The target is a PqqD family protein from Bacillota.

Target sequence: MIKKKGTFVLRQLMEDFILIPCGKTAETVNQVLTLSETAAFIYERAESAKTAEQLVRLVSREYQVDEEDVREDVEEILETLKTAGILEETEEKA

Starting nanobody, numbered sequentially along the chain: QVQLVESGGGLVQPGRSLRLSCAASGYDFALNDMAWYRQAPGKQRELVASIGVLGRTDYADSVKGRFTISRDNGKNTVYLQMNSLKPEDTAVYYCNVPSGNYWGQGTQVTVSS

Folding the sequences together gives this model.
């Protein structure tokens, strides 16, 4: 299950997207992240999709591409966001 | 600090190939689109190729079928494979991150007999 980690604000400045740490998160994360529009779309939907598989499906429908054509890229974006401390994957609890 | 460093340019004969590289740092490479532009003397800078975070590519009509853009997120590097080079491909080639509008210094490609 994919969950958002920490507190971030996503802002769009003209055509650019930036993710800004806030609150207690800003005490340990001291840089903003620049995202493409597609990476921002993925970030915004990752938690509600809950799994990488569902997220790949959402991306496939939004951008009108085959799931198999984007699966690796979506997974790599998720891994980058997890490594940056912005998302985490946890086991679902009953 | 975003840094983009192009390499791989040079002088080549028509019909030959070159591979340009752009080493990127100072931002999250896998989260951002990348592009190559070129500028010939006396002309405006033009888009050559772009590659998105989902691997989708786009090319200028003048280079379709001859140039291939690719990226290696593990090395933070974007490439431009240029095959069947023509004299009209002579230009300074620039690596670009569209988000935030960051540019490299450029690498010269000269195609001449």
């Amino acid at each position: 299950m994919i969950k958002k980690k920490g507190t971030f604000v996503l802002r769009q400045l003209m055509e650019d997207f930036i993710l800004i740490p806030c609150g207690k998160t800003a005490e340990t994360v001291n840089q903003v992240l620049t995202l493409s529009e597609t990476a921002a779309f993925i970030y915004e939907r990752a938690e509600s999709a809950k799994t990488a598989e569902q997220l790949v499906r959402l991306v496939s429908r939004e951008y009108q591409v085959d799931e198999e054509d984007v699966r690796e890229d979506v997974e790599e974006i998720l891994e980058t966001l997890k490594t940056a401390g912005i998302l985490e994957e946890t086991e679902e609890k009953a | 600090q975003v840094q983009l460093v192009e390499s791989g340019g040079g002088l080549v004969q028509p019909g030959r190939s070159l591979r340009l590289s752009c080493a990127a740092s100072g931002y999250d490479f896998a989260l951002n689109d990348m592009a190559w532009y070129r500028q010939a003397p006396g002309k405006q800078r033009e888009l050559v190729a772009s590659i998105g975070v989902l691997g989708r590519t786009d090319y200028a009509d003048s280079v379709k079928g001859r140039f291939t853009i690719s990226r290696d997120n593990g090395k933070n590097t974007v490439y431009l494979q240029m095959n069947s080079l023509k004299p009209e491909d002579t230009a300074v080639y620039y690596c670009n991150v569209p988000s935030g509008n960051y540019w490299g210094q450029g690498t010269q490609v000269t195609v001449s007999s």

All structures and binding effects here are computed predictions, not measurements.

## Candidate 1

Q: Binder Gly55, in CDR2, only grazes target Asp73. How does predicted binding shift, if at all, with G55R?

A: It shifts upward. Arg55 forms a salt bridge with Asp73, so the gain probably comes from placing a positive charge beside this acidic helix. This candidate becomes the parent.

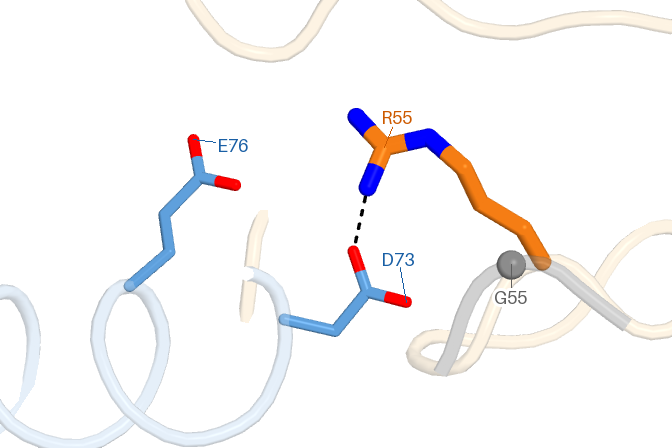
G55R near target Asp73 and Glu76, with the old side chain gray, the new one orange and target residues blue. Here and below, any dashes link polar atoms that lie close in one sampled model; the text counts only contacts that most of the models share.

## Candidate 2

Q: Binder Leu31, in CDR1, nestles among target Leu35, Ala39, Ile77, Thr80 and Leu81, and its backbone hydrogen-bonds to Ser36. Binder Asp33 skims Ser36, Arg55 pairs with Asp73, and Gly100's backbone bonds to Asp16. Good or bad for predicted binding: L31Y + D33F + R55K + G100A?

A: Very bad, and no reliable complex emerges. Tyrosine may overfill Leu31's hydrophobic pocket, though any of the substitutions could contribute.

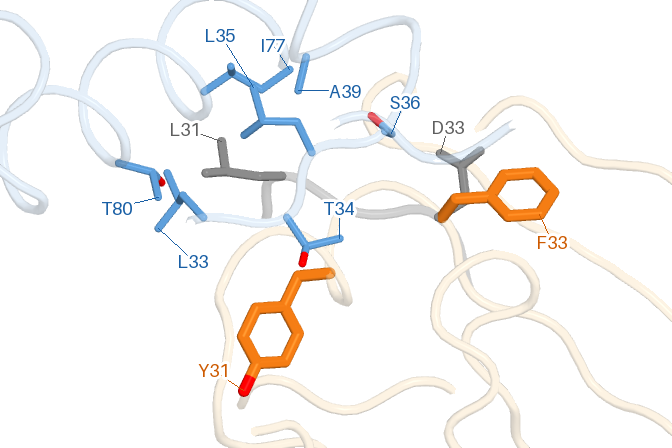
L31Y + D33F overlaid on the parent's pose, near target Leu35, Ser36 and Ile77.

## Candidate 3

Q: Binder Asp28 rests on target Thr80, Leu31 fills its pocket, and CDR3's Pro98 and Ser99 brush Asp16. Does D28P + L31H + P98I + S99R disrupt predicted association?

A: Yes, severely, leaving the binder's placement uncertain. Burying polar histidine in a hydrophobic pocket is one possible cause.

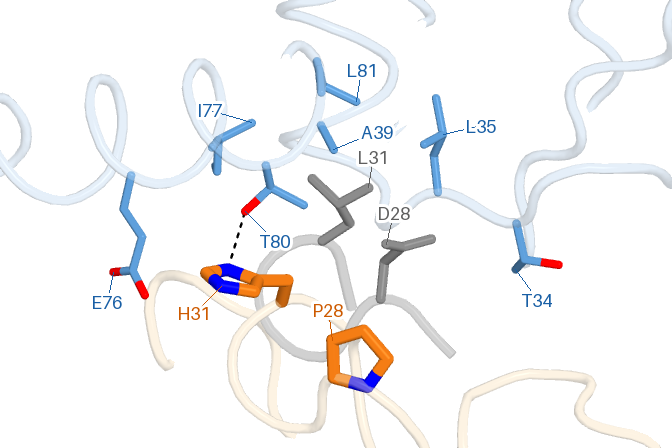
L31H + D28P near target Leu35, Ile77 and Thr80.

## Candidate 4

Q: Binder Asp28 and Ala30 lie by target Thr80, Arg55 pairs with Asp73, and Arg56 skims Tyr63 and Val65. Is D28I + A30P + R55G + R56I worth synthesizing for tighter binding?

A: No, it is predicted to bind worse. Pro30 settles against Thr80, but Ile28 makes no lasting contact and Gly55 gives up the salt bridge. Undoing candidate 1 probably explains part of the loss.

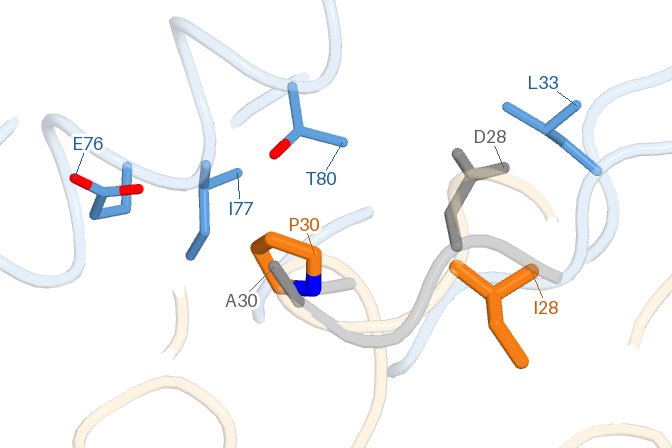
A30P + D28I near target Leu33, Glu76 and Thr80.

## Candidate 5

Q: Binder Val53, in CDR2, sits against target Thr38 and Ile77. Is the V53A variant predicted to bind worse than the parent?

A: Yes, far worse, with no dependable binding mode. Alanine is probably too short to bridge these helical residues beside the Leu31 pocket.

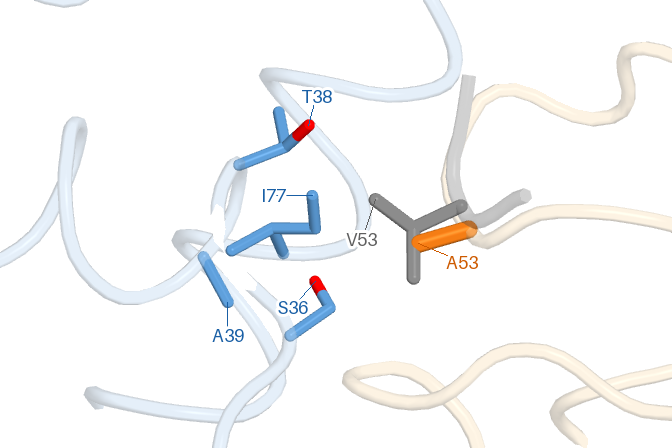
V53A near target Thr38, Ala39 and Ile77.

## Candidate 6

Q: Binder Asn32 hydrogen-bonds to the backbone of target Thr34 and Ser36. Binder Val53 contacts Thr38 and Ile77, Arg56 skims Tyr63 and Val65, and Gly100 bonds to Asp16. How does predicted binding shift with N32L + V53I + R56Y + G100P?

A: It shifts sharply downward, and the complex cannot be placed reliably. Leucine's side chain cannot hydrogen-bond and proline has no backbone NH, so lost polar contacts may contribute.

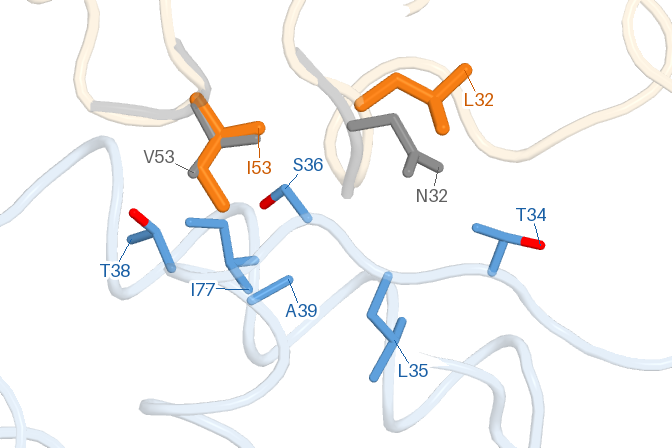
V53I + N32L near target Thr34, Ser36, Thr38 and Ile77.

## Candidate 7

Q: Binder Asn101, in CDR3, has no persistent contact with the target. Good or bad for predicted binding: N101L?

A: Bad. Leu101 makes no lasting contact either, so the contacts do not explain the loss.

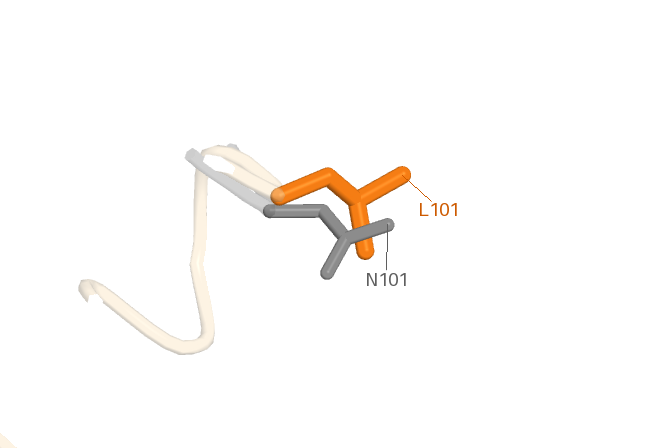
N101L, with no target residue close enough to be drawn.

## Candidate 8

Q: Binder Leu31 occupies its pocket, while Leu54, in CDR2, lies against target Thr38, Val59, Tyr63 and Val70. Binder Arg55 pairs with Asp73, and Arg56 brushes Tyr63 and Val65. Does L31V + L54E + R55I + R56Y disrupt predicted association?

A: Yes, drastically, and no trustworthy arrangement remains. Plausible causes include shortening residue 31, putting a charge on a hydrophobic patch and removing the salt bridge.

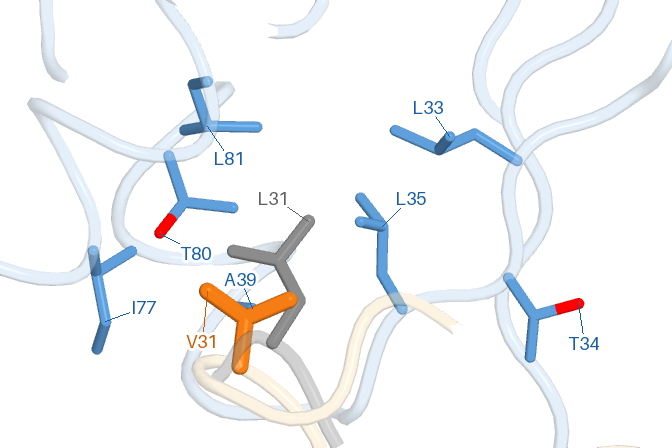
L31V overlaid on the parent's pose, near target Leu35, Ile77 and Leu81.

## Candidate 9

Q: Binder Asn32 lies along target Thr34 and Leu35 and bonds to the backbone of Thr34 and Ser36. Is N32Q worth synthesizing for tighter binding?

A: No, it is expected to bind worse. Gln32 keeps the packing and the Thr34 bond, and binder Ala30 gains contact with Glu76, but the Ser36 bond disappears. The longer amide probably fits this backbone less well.

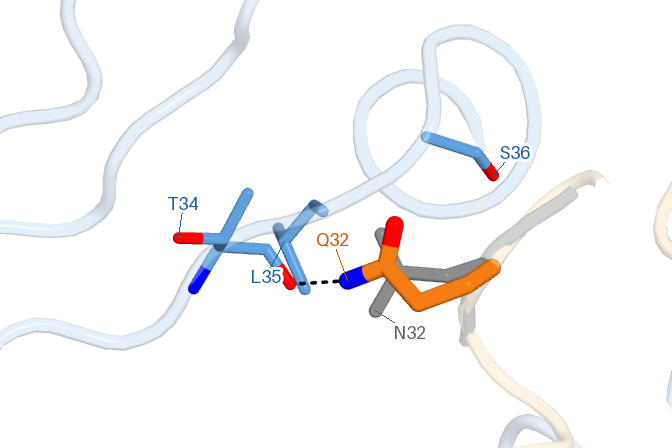
N32Q near target Thr34, Leu35 and Ser36.

## Candidate 10

Q: Binder Leu54 covers target Thr38, Val59, Tyr63 and Val70. Is the L54H variant predicted to bind worse than the parent?

A: Yes, much worse, with no credible docking. A flat, polar ring probably suits this largely hydrophobic patch poorly.

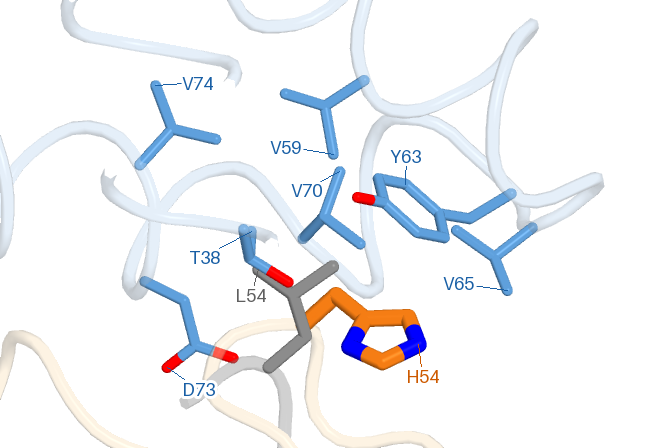
L54H near target Thr38, Val59, Tyr63 and Val70.

## Candidate 11

Q: Binder Ala30 grazes target Ile77 and Thr80, Leu31 fills its pocket, Asp33 skims Ser36, and Ser99 lightly touches Asp16 and Thr34 through Ser36. How does predicted binding shift with A30N + L31F + D33T + S99V?

A: It falls steeply, and the binder's position is unresolved. Phenylalanine is hydrophobic but may have the wrong shape for the pocket, although its effect is not isolated.

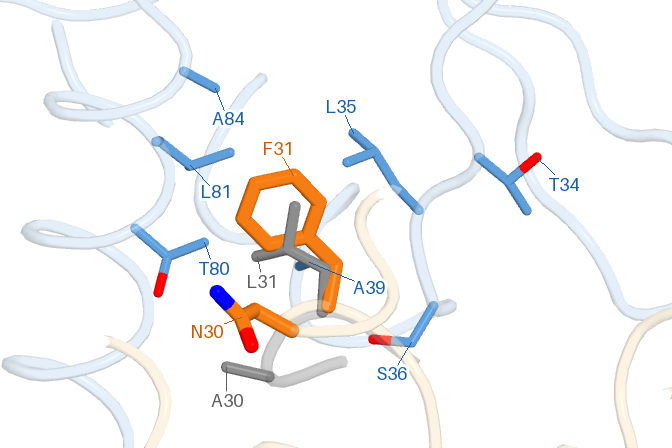
L31F + A30N near target Leu35, Thr80 and Leu81.

## Candidate 12

Q: Binder Ala30 lightly touches target Ile77 and Thr80. Good or bad for predicted binding: A30M?

A: Bad. Met30 only skims Glu76, Ile77 and Thr80. Binder Leu31 gains contact with Leu33, but framework Asn73 stops packing against target Glu76. The extra length may unsettle neighbors without finding a cavity.

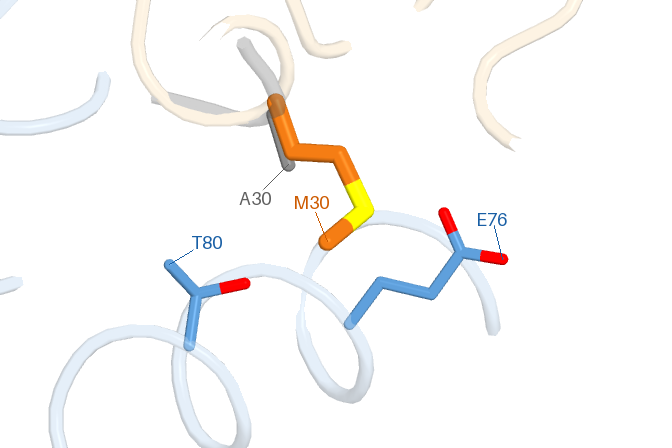
A30M near target Glu76 and Thr80.

## Candidate 13

Q: Binder Leu54 rests on the target patch around Val59, Tyr63 and Val70. Does L54G disrupt predicted association?

A: Yes, severely, with no reliable bound structure. Glycine leaves nothing to cover the patch. Together with L54H, this suggests a need for both bulk and hydrophobicity.

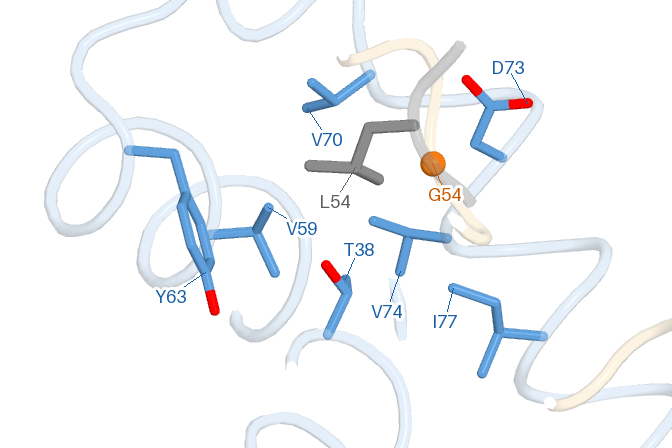
L54G near target Thr38, Val59, Tyr63 and Val70.

## Candidate 14

Q: Binder Asp28 and Ala30 sit by target Thr80, Arg55 pairs with Asp73, and Gly100 bonds to Asp16. Is D28Y + A30G + R55G + G100H worth synthesizing for tighter binding?

A: No, it is predicted to bind far worse, without a settled orientation. Removing the salt bridge likely hurts, and the new glycines may loosen the loops, but the effects cannot be separated.

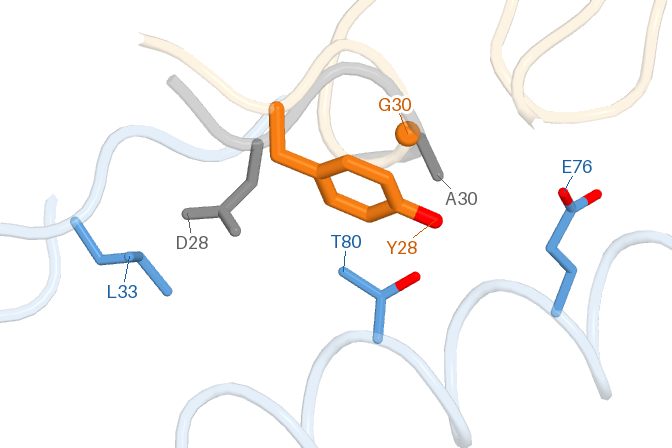
D28Y + A30G overlaid on the parent's pose, near target Leu33, Glu76 and Thr80.

## Candidate 15

Q: Binder Asp28 contacts target Thr80, Asn32 bonds to Thr34 and Ser36, Pro98 brushes Asp16, and Asn101 has no lasting partner. Is D28Y + N32Q + P98A + N101L predicted to bind worse than the parent?

A: No, it is predicted to bind better and becomes the parent. Tyr28 spreads across target Leu33, Thr80 and Ala84. Gln32 keeps the Thr34 bond but not the Ser36 bond, Ala98 still brushes Asp16, and Leu101 grazes Leu13. Binder Ala30 gains contact with Glu76, while Gly100 loses its bond to Asp16.

Because N32Q and N101L each lowered predicted binding alone, the gain probably comes from D28Y, P98A or the combination. Tyrosine's broader packing is an appealing explanation, but it is never tested alone and also appeared in candidate 14.

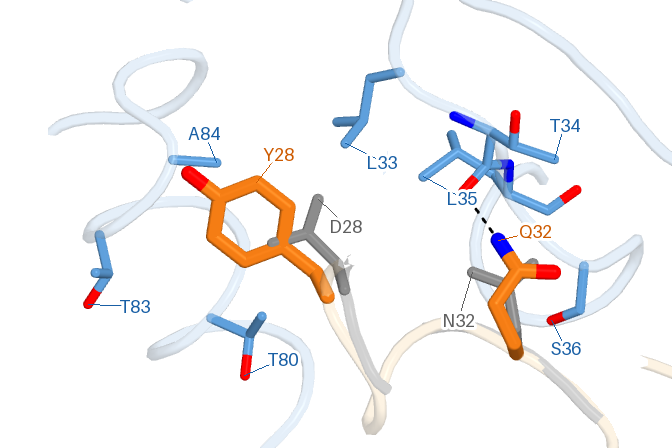
N32Q + D28Y near target Leu33, Thr34, Thr80 and Ala84.

## Candidate 16

Q: Binder Ala30 now sits against target Glu76 and Thr80. How does predicted binding shift with A30Y?

A: It shifts far downward. Tyr30 touches the same residues, so contacts alone do not explain the drop. As with methionine, there may be too little room against the helix.

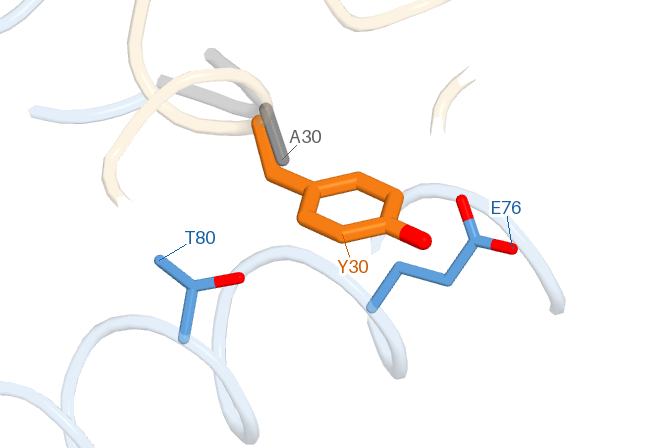
A30Y near target Glu76 and Thr80.

## Candidate 17

Q: Binder Leu31 fills its pocket, now also touching target Leu33, and Leu54 covers the Val59 patch. Binder Ala98 and Leu101 graze Asp16 and Leu13, respectively. Good or bad for predicted binding: L31S + L54I + A98Y + L101V?

A: Very bad, with no convincing complex. Small, polar serine would leave the pocket underfilled, though the other substitutions may share responsibility.

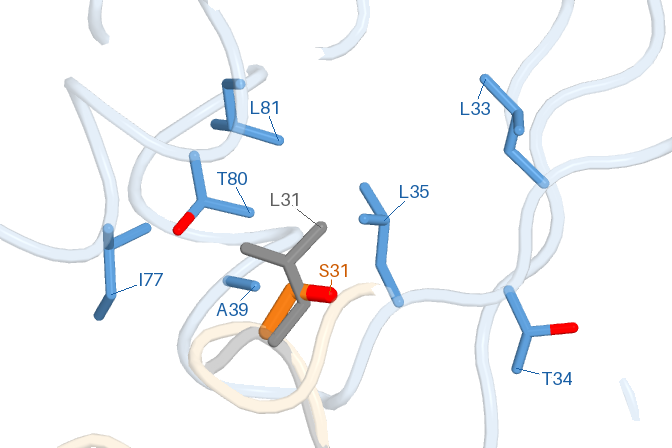
L31S near target Leu35, Ile77 and Leu81.

## Candidate 18

Q: Binder Leu54 covers its patch, and Arg55 now forms salt bridges with target Asp73 and Glu76. Binder Ala98 skims Asp16, to which Ser99's backbone bonds. Does L54T + R55I + A98N + S99L disrupt predicted association?

A: Yes, greatly, and the binding mode becomes uncertain. Threonine offers less hydrophobic surface and isoleucine cannot pair with acids, so CDR2 may lose its grip in both ways.

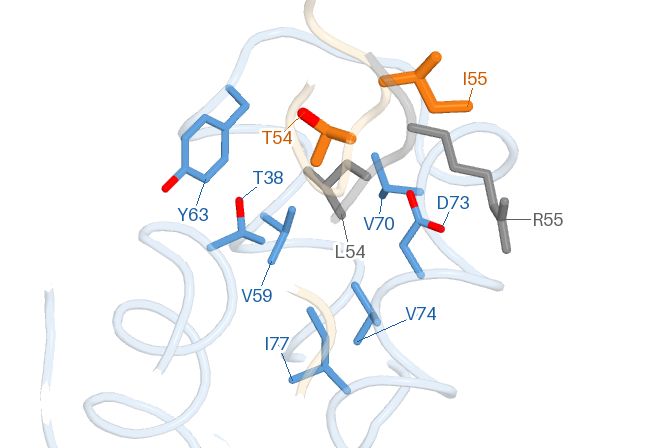
L54T + R55I near target Val59, Tyr63, Val70 and Asp73.

## Candidate 19

Q: Binder Ala30 contacts target Glu76 and Thr80, and Gln32 lies along Thr34 and Leu35, bonding to Thr34's backbone. Binder Asp33 skims Ser36, and Arg56 skims Tyr63 and Val65. Is A30N + Q32G + D33S + R56I worth synthesizing for tighter binding?

A: No, it is predicted to bind far worse. Asn30 only grazes Thr80, Gly32 and Ser33 merely brush Ser36, and Ile56 has no steady partner. Binder Ala98 gains contact with Thr34, but Arg55 stops packing against Asp73. Losing residue 32's hold on the strand probably contributes.

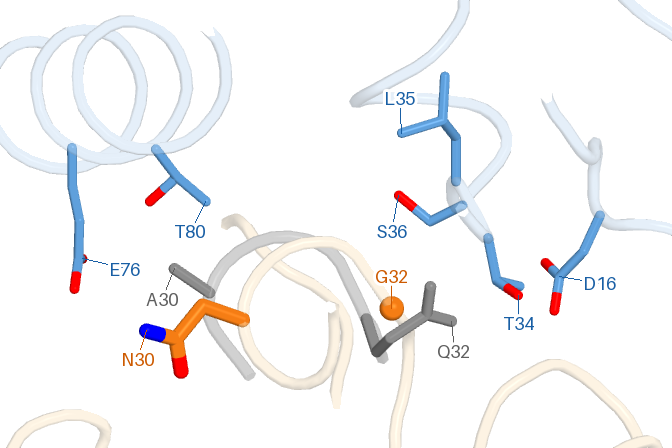
A30N + Q32G near target Thr34, Leu35, Glu76 and Thr80.

## What the target wants

Candidate 15 is the best overall, carrying D28Y + N32Q + G55R + P98A + N101L. It is predicted to bind far better than the start, with moderate confidence in the modelled interface.

Final sequence: QVQLVESGGGLVQPGRSLRLSCAASGYYFALQDMAWYRQAPGKQRELVASIGVLRRTDYADSVKGRFTISRDNGKNTVYLQMNSLKPEDTAVYYCNVASGLYWGQGTQVTVSS

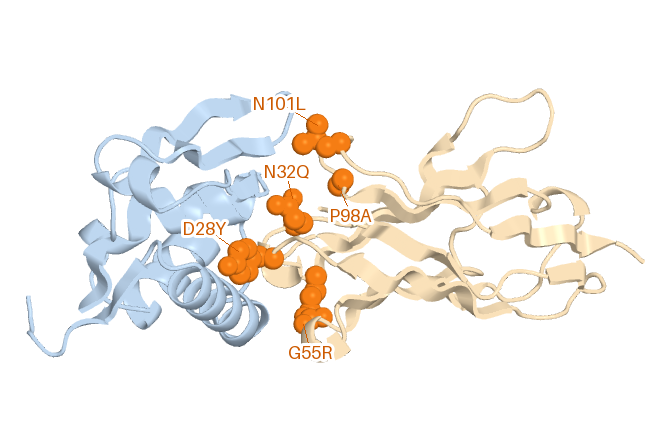
The final complex, with the target pale blue, the binder pale orange and side chains that differ from the start as orange spheres.

The predictions favor a hydrophobic core of binder Leu31 in the pocket around target Leu35, Ile77 and Leu81, Val53 against Thr38 and Ile77, and Leu54 on Val59, Tyr63 and Val70. Single substitutions support the importance of positions 53 and 54. Every Leu31 replacement fared badly, but always alongside other changes.

Around that core, they favor binder Arg55 facing target Asp73 and Glu76, a small residue at 30, and an amide at 32 bonding to the target backbone. Tyr28 over Leu33, Thr80 and Ala84 is promising as part of its combination. The best design also has hydrogen bonds from binder Asn73 to Glu76 and from Ser99's backbone to Asp16.

The predictions argue against shrinking the core side chains or making them polar, adding bulk at 30, and giving up the positive charge at 55.